The target was Sigma-70 region 2 from Actinomycetes.

Target sequence: MGDLDEAASVFTGVRPRLFGIAYRMLGSASEADGLLQDVWLRWQATDRSVVDNPGAFLATTTTRLAIDELRSARARRETYVGPWLRSRSTPARTRSWVPSAGRRWNSRS

Starting minibinder: MLTLEEIYKKNNKKLSEFVKENMPELAEKFKEMFDEDFDESLSAMDFLIKLDLKVAKIFELIEDEKVEKKLKKILFEINKDFFESEQ

Backbone model:
Amino acid sequence: MGDLDEAASVFTGVRPRLFGIAYRMLGSASEADGLLQDVWLRWQATDRSVVDNPGAFLATTTTRLAIDELRSARARRETYVGPWLRSRSTPARTRSWVPSAGRRWNSRS
Amino acid sequence: MLTLEEIYKKNNKKLSEFVKENMPELAEKFKEMFDEDFDESLSAMDFLIKLDLKVAKIFELIEDEKVEKKLKKILFEINKDFFESEQ
Repeated sequence: MGDLDEAASVFTGVRPRLFGIAYRMLGSASEADGLLQDVWLRWQATDRSVVDNPGAFLATTTTRLAIDELRSARARRETYVGPWLRSRSTPARTRSWVPSAGRRWNSRS
Repeated sequence: MLTLEEIYKKNNKKLSEFVKENMPELAEKFKEMFDEDFDESLSAMDFLIKLDLKVAKIFELIEDEKVEKKLKKILFEINKDFFESEQ
């Protein structure tokens, strides 16, 4: 079960870079923090044994989620969200992220 | 091996070619976005964000899932290149 400890170590090591990406794209520290909680949940759920470059993977995930957030914010300003546009599920942002691999506190997202 | 300038120019060209190939009706609209000079005073993070924001603008106009998947692959390659350049 040390798998989550290693996942948390990797994530924590690159978190400043991920925050830099998220903050510069979204313009808000609060939104960046929320986005990084979503990135952590996706990393936790990832089959990490097949990830060749965890830093690049996490940076890419961060950018993709930031792009989705910018797209969602633009859609809210426009009254039209066509049937061909995919609405994005709200990620599991309802919990503060906690640097606690292997501990159960509410891991559902 | 690649310099920051080479990494930036390579990926900027990938995005330009992606638009011409997959969204040719929009290639002229995006032409100035790709016609930038390299500014040596900017950091690797600054260049990464410049490329990421170009991706974001293109992504807003994609409606085809196959085209979207191609752009996501390019996005991964961009982040991989910049992450490795700073290791």

All structures here, and all verdicts on whether a swap helped, hurt or preserved binding, were computed rather than measured.

## Variant 1: Leu48Glu and Phe76Tyr

Leu48Glu in binder helix 3 and Phe76Tyr in helix 4 together improved the modelled interface. Leu48 had rested against target Ile21, whereas the glutamate formed a salt bridge with target Arg17, which lost its backbone hydrogen bond with binder Phe82. Tyr76 kept the phenylalanine's contact with target Ala56 and also reached Phe57 and Thr60. Charge pairing, broader aromatic packing or both could explain the gain. The pair was carried forward in the incumbent, the best design so far.

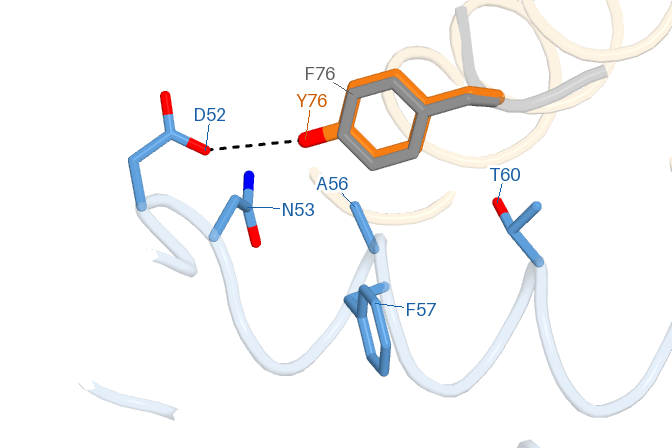
Phe76Tyr, with the old side chain in gray, the new one in orange, and target Asp52, Asn53, Ala56, Phe57 and Thr60 in blue. Dashes in these pictures mark polar contacts in a single prediction; some don't hold up in repeat predictions, and the text doesn't count them.

## Variant 2: Glu86His

With Glu86His, at the end of helix 4, the modelled interface deteriorated sharply. Glu86 had formed a salt bridge with target Arg17, and the variant could not be placed reliably on the target. A mostly neutral histidine was probably a poor partner for that arginine, and the incumbent stayed.

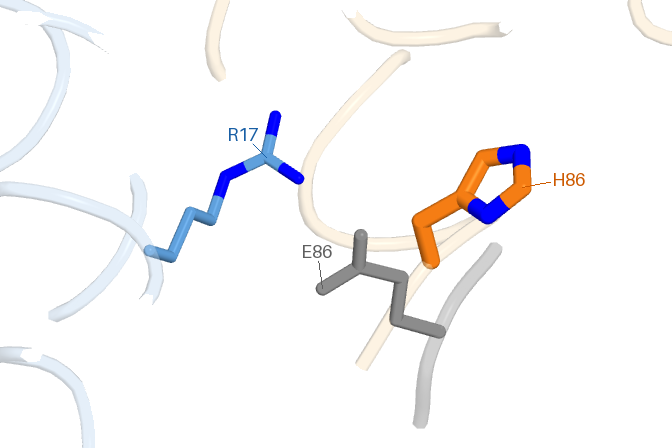
Glu86His beside target Arg17.

## Variant 3: Asn79Leu

Asn79Leu in helix 4 caused a large deterioration and was dropped. The asparagine had sat against target Ala59 and Thr60, hydrogen bonding to the latter. Leucine is similar in size but has no polar group to offer a threonine hydroxyl. That may have been the cost, although the variant gave no trustworthy pose to inspect.

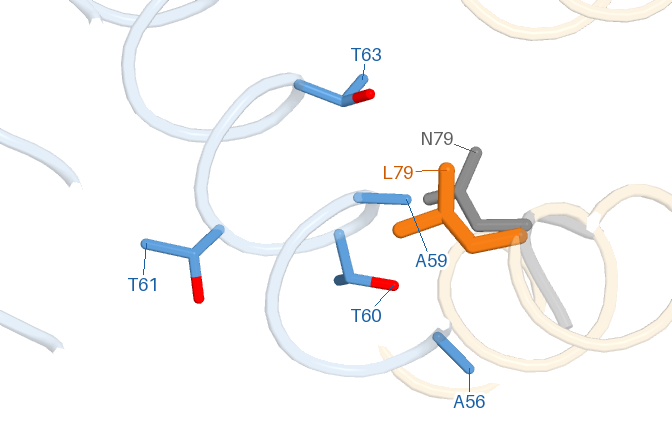
Asn79Leu overlaid on the earlier design's pose, with target Ala56, Ala59, Thr60, Thr61 and Thr63.

## Variant 4: Lys72Asp

Reversing a charge in helix 4 with Lys72Asp greatly improved the modelled interface. The lysine had held its positive charge against target Arg64. Aspartate made a salt bridge there instead, and both touched and hydrogen bonded to target Trp97. Binder Glu68 also paired with that arginine, while binder Val55 and Tyr76 picked up target Ile67 and Ala101, respectively. Turning repulsion into attraction apparently outweighed a lost hydrogen bond between binder Asp52 and target Thr63. This became the incumbent.

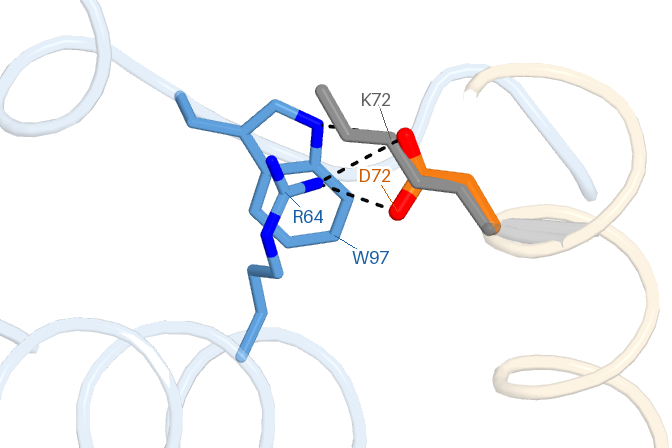
Lys72Asp with target Arg64 and Trp97, the old binder superimposed on the new pose.

## Variant 5: Phe59Tyr

Phe59Tyr in helix 3 improved the modelled interface and was kept. Both rings lay against target Arg64 and Ile67, and a backbone hydrogen bond with target Arg71 disappeared. A hydroxyl might suit such polar surroundings, but the contacts did not explain the gain.

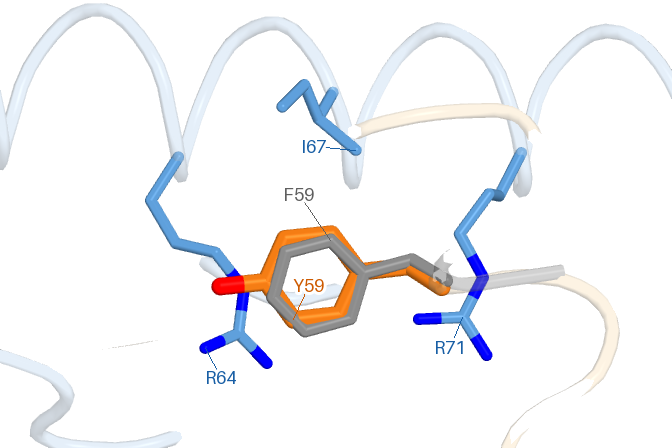
Phe59Tyr among target Arg64, Ile67 and Arg71.

## Variant 6: Glu60Arg

The modelled interface deteriorated with Glu60Arg in helix 3. A salt bridge to target Arg74 gave way to neighbouring positive charges, so repulsion was the likely cause. The incumbent kept its glutamate.

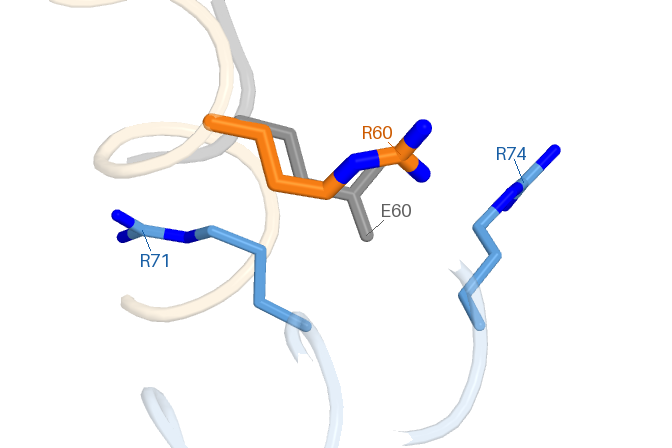
Glu60Arg near target Arg71 and Arg74.

## Variant 7: Met45Phe

Met45Phe, also in helix 3, made the modelled interface deteriorate and was discarded. Methionine had touched target Gly20, Ile21 and Arg24, and phenylalanine no longer reached the arginine. A flexible chain perhaps followed this surface better than a rigid ring.

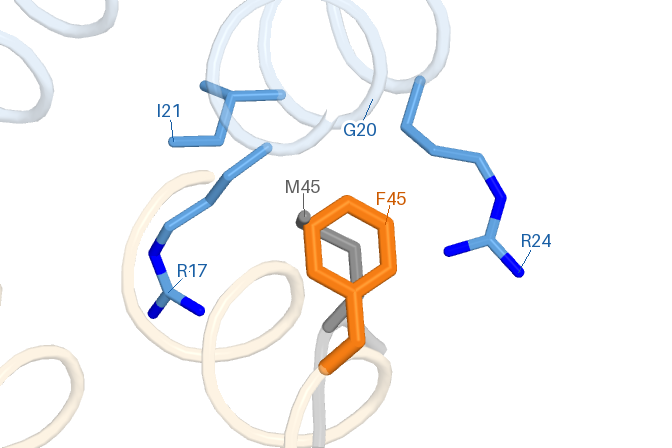
Met45Phe with target Arg17, Gly20, Ile21 and Arg24.

## Variant 8: Glu17Asp

Glu17Asp in binder helix 1 left the modelled interface essentially unchanged. Neither acid made lasting contact with the target, so shortening the side chain presumably disturbed little. The incumbent stood.

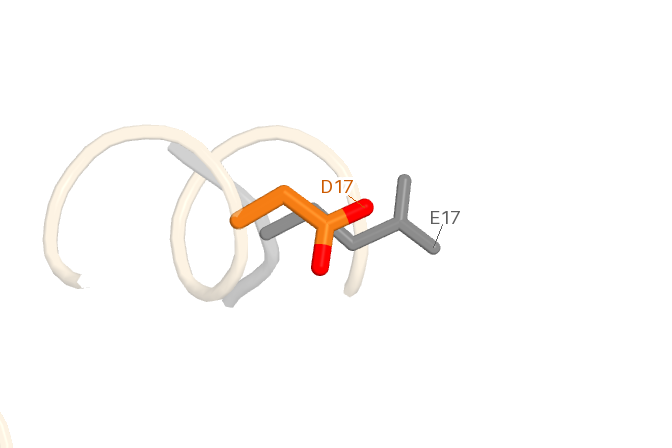
Glu17Asp on the binder, with no target residue close enough to draw.

## Variant 9: Ile62Val

Trimming a binder loop residue with Ile62Val made no appreciable difference. The position stayed hydrophobic and had no stable target partner before or after. The swap was not retained.

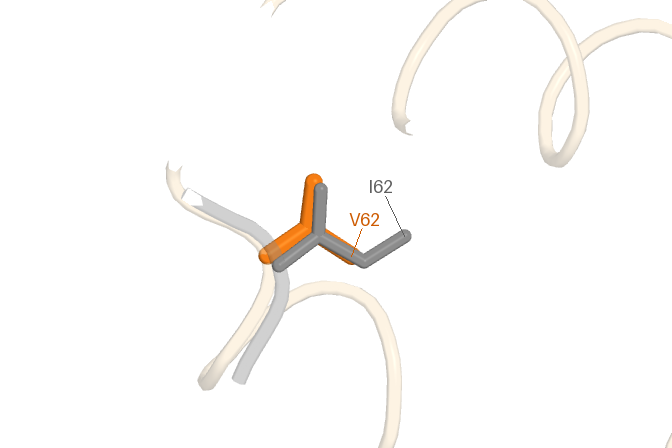
Ile62Val, too far from the target for any of its residues to appear.

## Variant 10: Lys66Glu

The modelled interface held steady with Lys66Glu in helix 4, and the incumbent remained. Neither side chain engaged the target consistently, which suggested that added negative charge needed a partner to be useful. Elsewhere, binder Lys73 gained contact with target Ala101, and binder Asn79 lost the hydrogen bond it had by then formed with target Thr63.

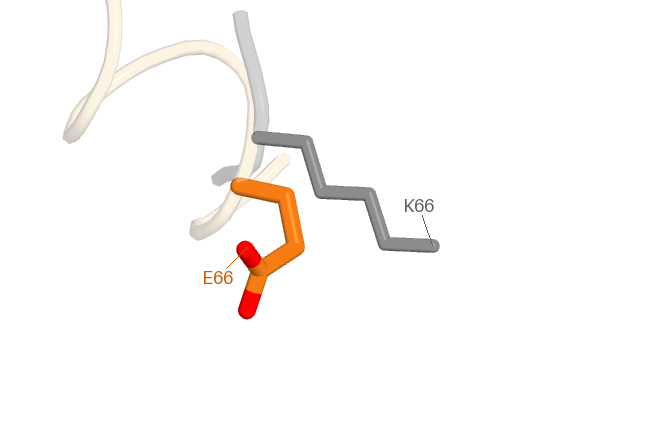
Lys66Glu, with no target residue within drawing range.

## Variant 11: Tyr76Trp

Tyr76Trp in helix 4 brought a steep deterioration and was rejected. Tyrosine had nestled against target Ala56, Thr60, Ala101 and Gly102. Tryptophan kept all of these and added target Phe57 and Pro99, so the contacts alone did not account for the result. The larger ring may have fitted awkwardly between the target's helix and loop.

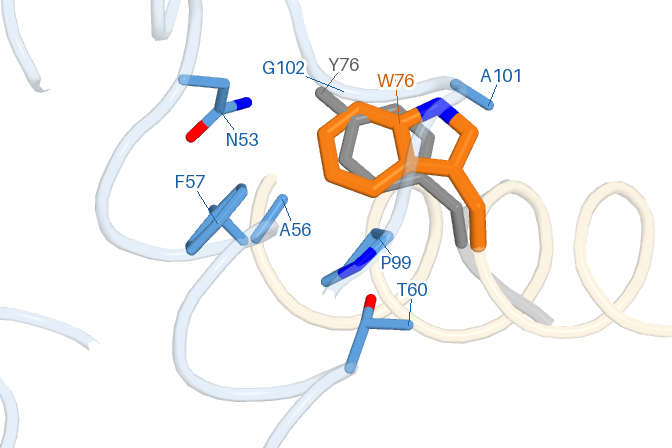
Tyr76Trp with target residues including Ala56, Phe57, Thr60, Pro99, Ala101 and Gly102.

## Variant 12: Leu53Asn

After Leu53Asn in helix 3, the modelled interface deteriorated badly. Leucine had only grazed target Met25 and Leu70, and asparagine held no lasting contact. However, binder Ile49 also lost its packing against target Ile21 and Met25, and the contacts of binder Tyr76 shifted. Leu53, which stayed, may have supported the neighbouring hydrophobic patch more than its light touch implied.

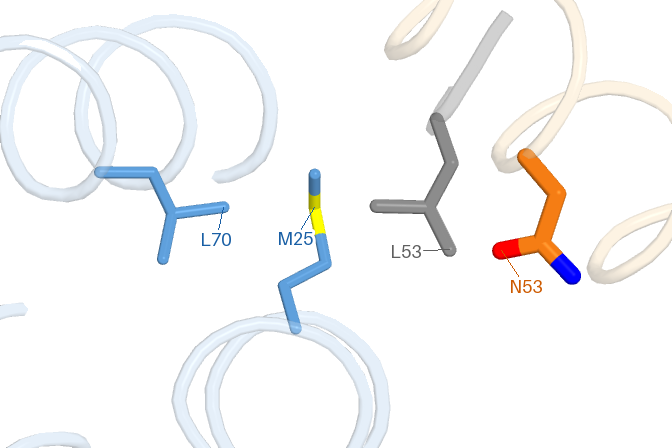
Leu53Asn near target Met25 and Leu70.

## Variant 13: Tyr76Ala

Tyr76Ala produced a severe deterioration. Of the tyrosine's packing across the target's helix and loop, only a faint contact with Thr60 survived. A methyl group was probably too small to fill the space, and the incumbent kept its ring.

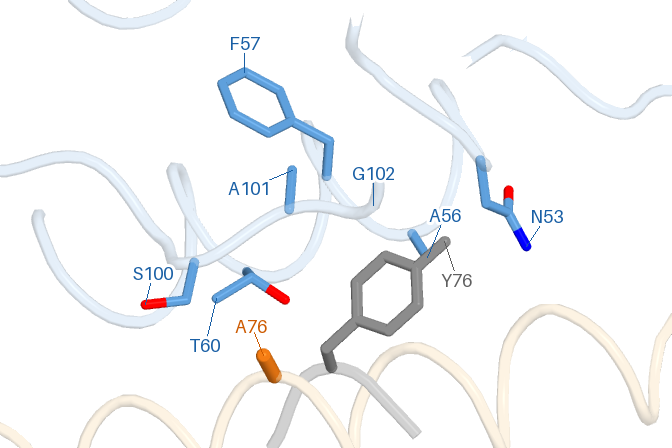
Tyr76Ala with target residues including Ala56, Thr60, Ala101 and Gly102.

## Variant 14: Glu84Val

The modelled interface deteriorated greatly with Glu84Val, late in helix 4. Glutamate had hydrogen bonded to target Asn53, whereas valine found no regular partner. Binder Tyr76 also traded target Thr60 and Gly102 for Phe57 and a hydrogen bond to the target's own Asp52. Glu84 was retained, and its polar contact may have helped hold this helix in position.

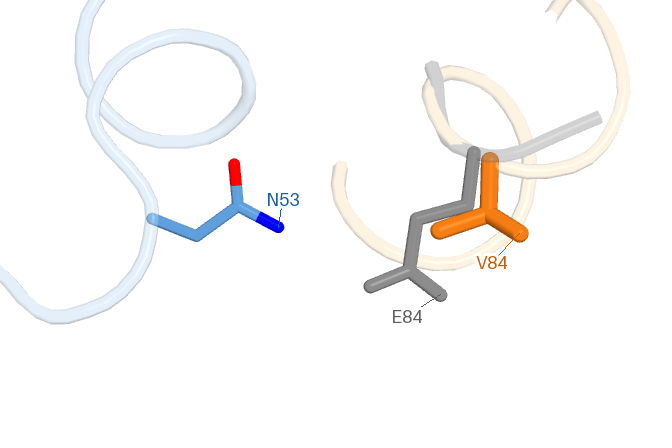
Glu84Val beside target Asn53.

## Variant 15: Tyr76Asp

Tyr76Asp led to a major deterioration and was set aside. Aspartate hydrogen bonded to target Thr60 but gave up the ring's packing, and binder Asp72 lost its hold on target Trp97. The new polar contact apparently could not replace the aromatic surface.

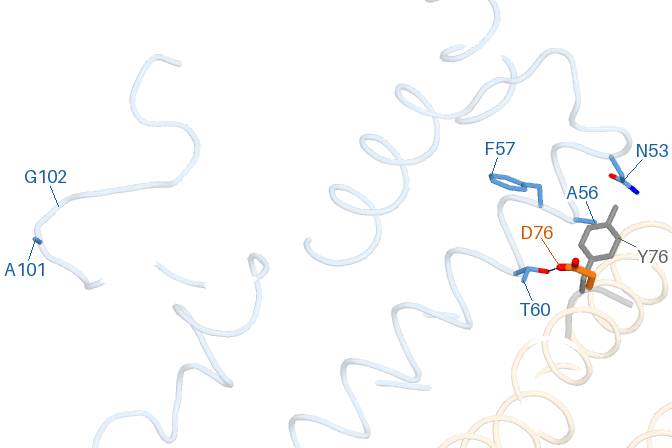
Tyr76Asp facing target Asn53, Ala56, Phe57, Thr60, Ala101 and Gly102.

## Variant 16: Asp52Ile and Tyr76Leu

When Asp52Ile in helix 3 was combined with Tyr76Leu in helix 4, the modelled interface deteriorated heavily. Ile52 touched target Met25 and Thr63, as the aspartate had, while Leu76 reached only target Ala56. Binder Ile49 lost target Met25, and binder Asp72 lost target Trp97. Removal of the ring was a plausible cause given the other swaps at 76, but the effects could not be separated. Neither swap was kept.

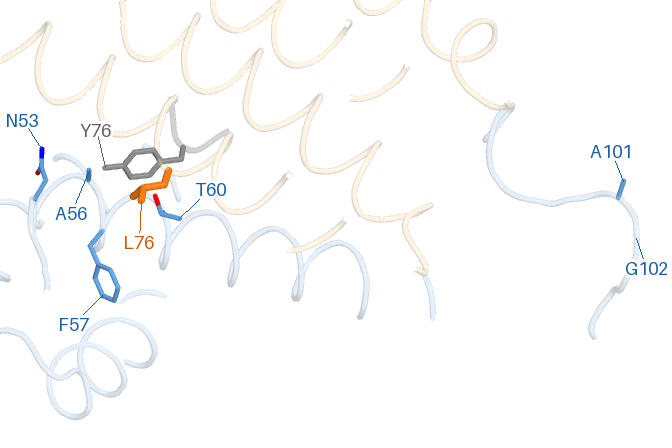
Tyr76Leu amid target Asn53, Ala56, Phe57, Thr60, Ala101 and Gly102.

## Variant 17: Glu68Ala and Asp72Leu

Glu68Ala with Asp72Leu, both in helix 4, caused a drastic deterioration, leaving the incumbent in place. Both acids had formed salt bridges with target Arg64, and Asp72 had also engaged target Trp97. Without them, no dependable pose emerged. Stripping the arginine of its charge partners was a likely reason, though each swap's share remained unknown.

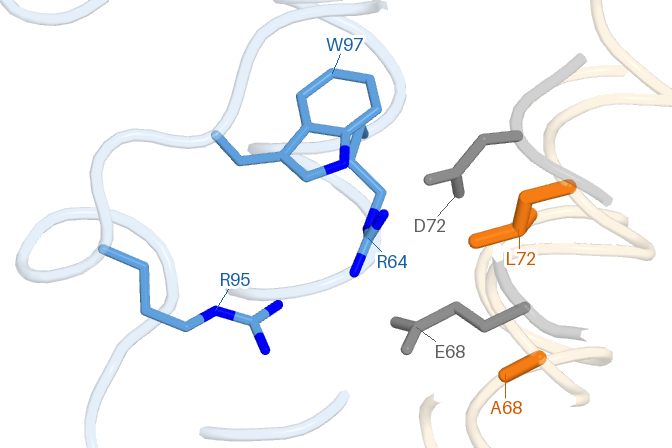
Asp72Leu and Glu68Ala overlaid on the earlier design's pose, with target Arg64, Arg95 and Trp97.

## The resulting design

The best design was variant 5, carrying Leu48Glu, Phe59Tyr, Lys72Asp and Phe76Tyr. Its modelled interface was confidently predicted and greatly improved over the start.

Final sequence: MLTLEEIYKKNNKKLSEFVKENMPELAEKFKEMFDEDFDESLSAMDFEIKLDLKVAKIYELIEDEKVEKKLDKILYEINKDFFESEQ

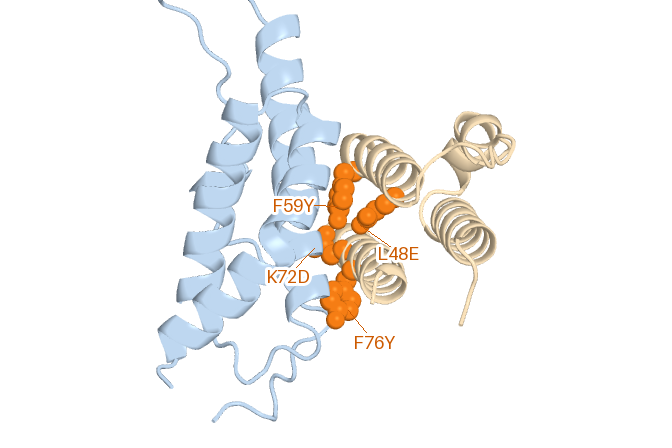
The whole final complex, with the target pale blue, the binder pale orange and side chains that differ from the start as orange spheres.

The predictions favored a binder whose helices 3 and 4 met the target's arginines with acids. Binder Glu48 and Glu86 paired with target Arg17, Asp46 with Arg24, Glu68 and Asp72 with Arg64, and Glu60 with Arg74.

Between those charges, they favored well-fitted packing. Binder Met45 and Ile49 covered the patch around target Ile21, seemingly supported by binder Leu53, while binder Leu75 and Phe83 made contacts that no swap tested. Tyrosine was preferred to phenylalanine at binder position 59, and to tryptophan, alanine and aspartate at 76. Positions 79 and 84 did best with hydrogen-bonding side chains, asparagine near target Thr60 and Thr63 and glutamate at target Asn53.

On the binder, the predictions argued against positive charge at 60 or 72, losing the acid at 86 or the pair at 68 and 72, phenylalanine at 45, asparagine at 53, and hydrophobic replacements at 79 or 84. Swaps at 17, 62 and 66, which had no steady target partner, offered no predicted gain.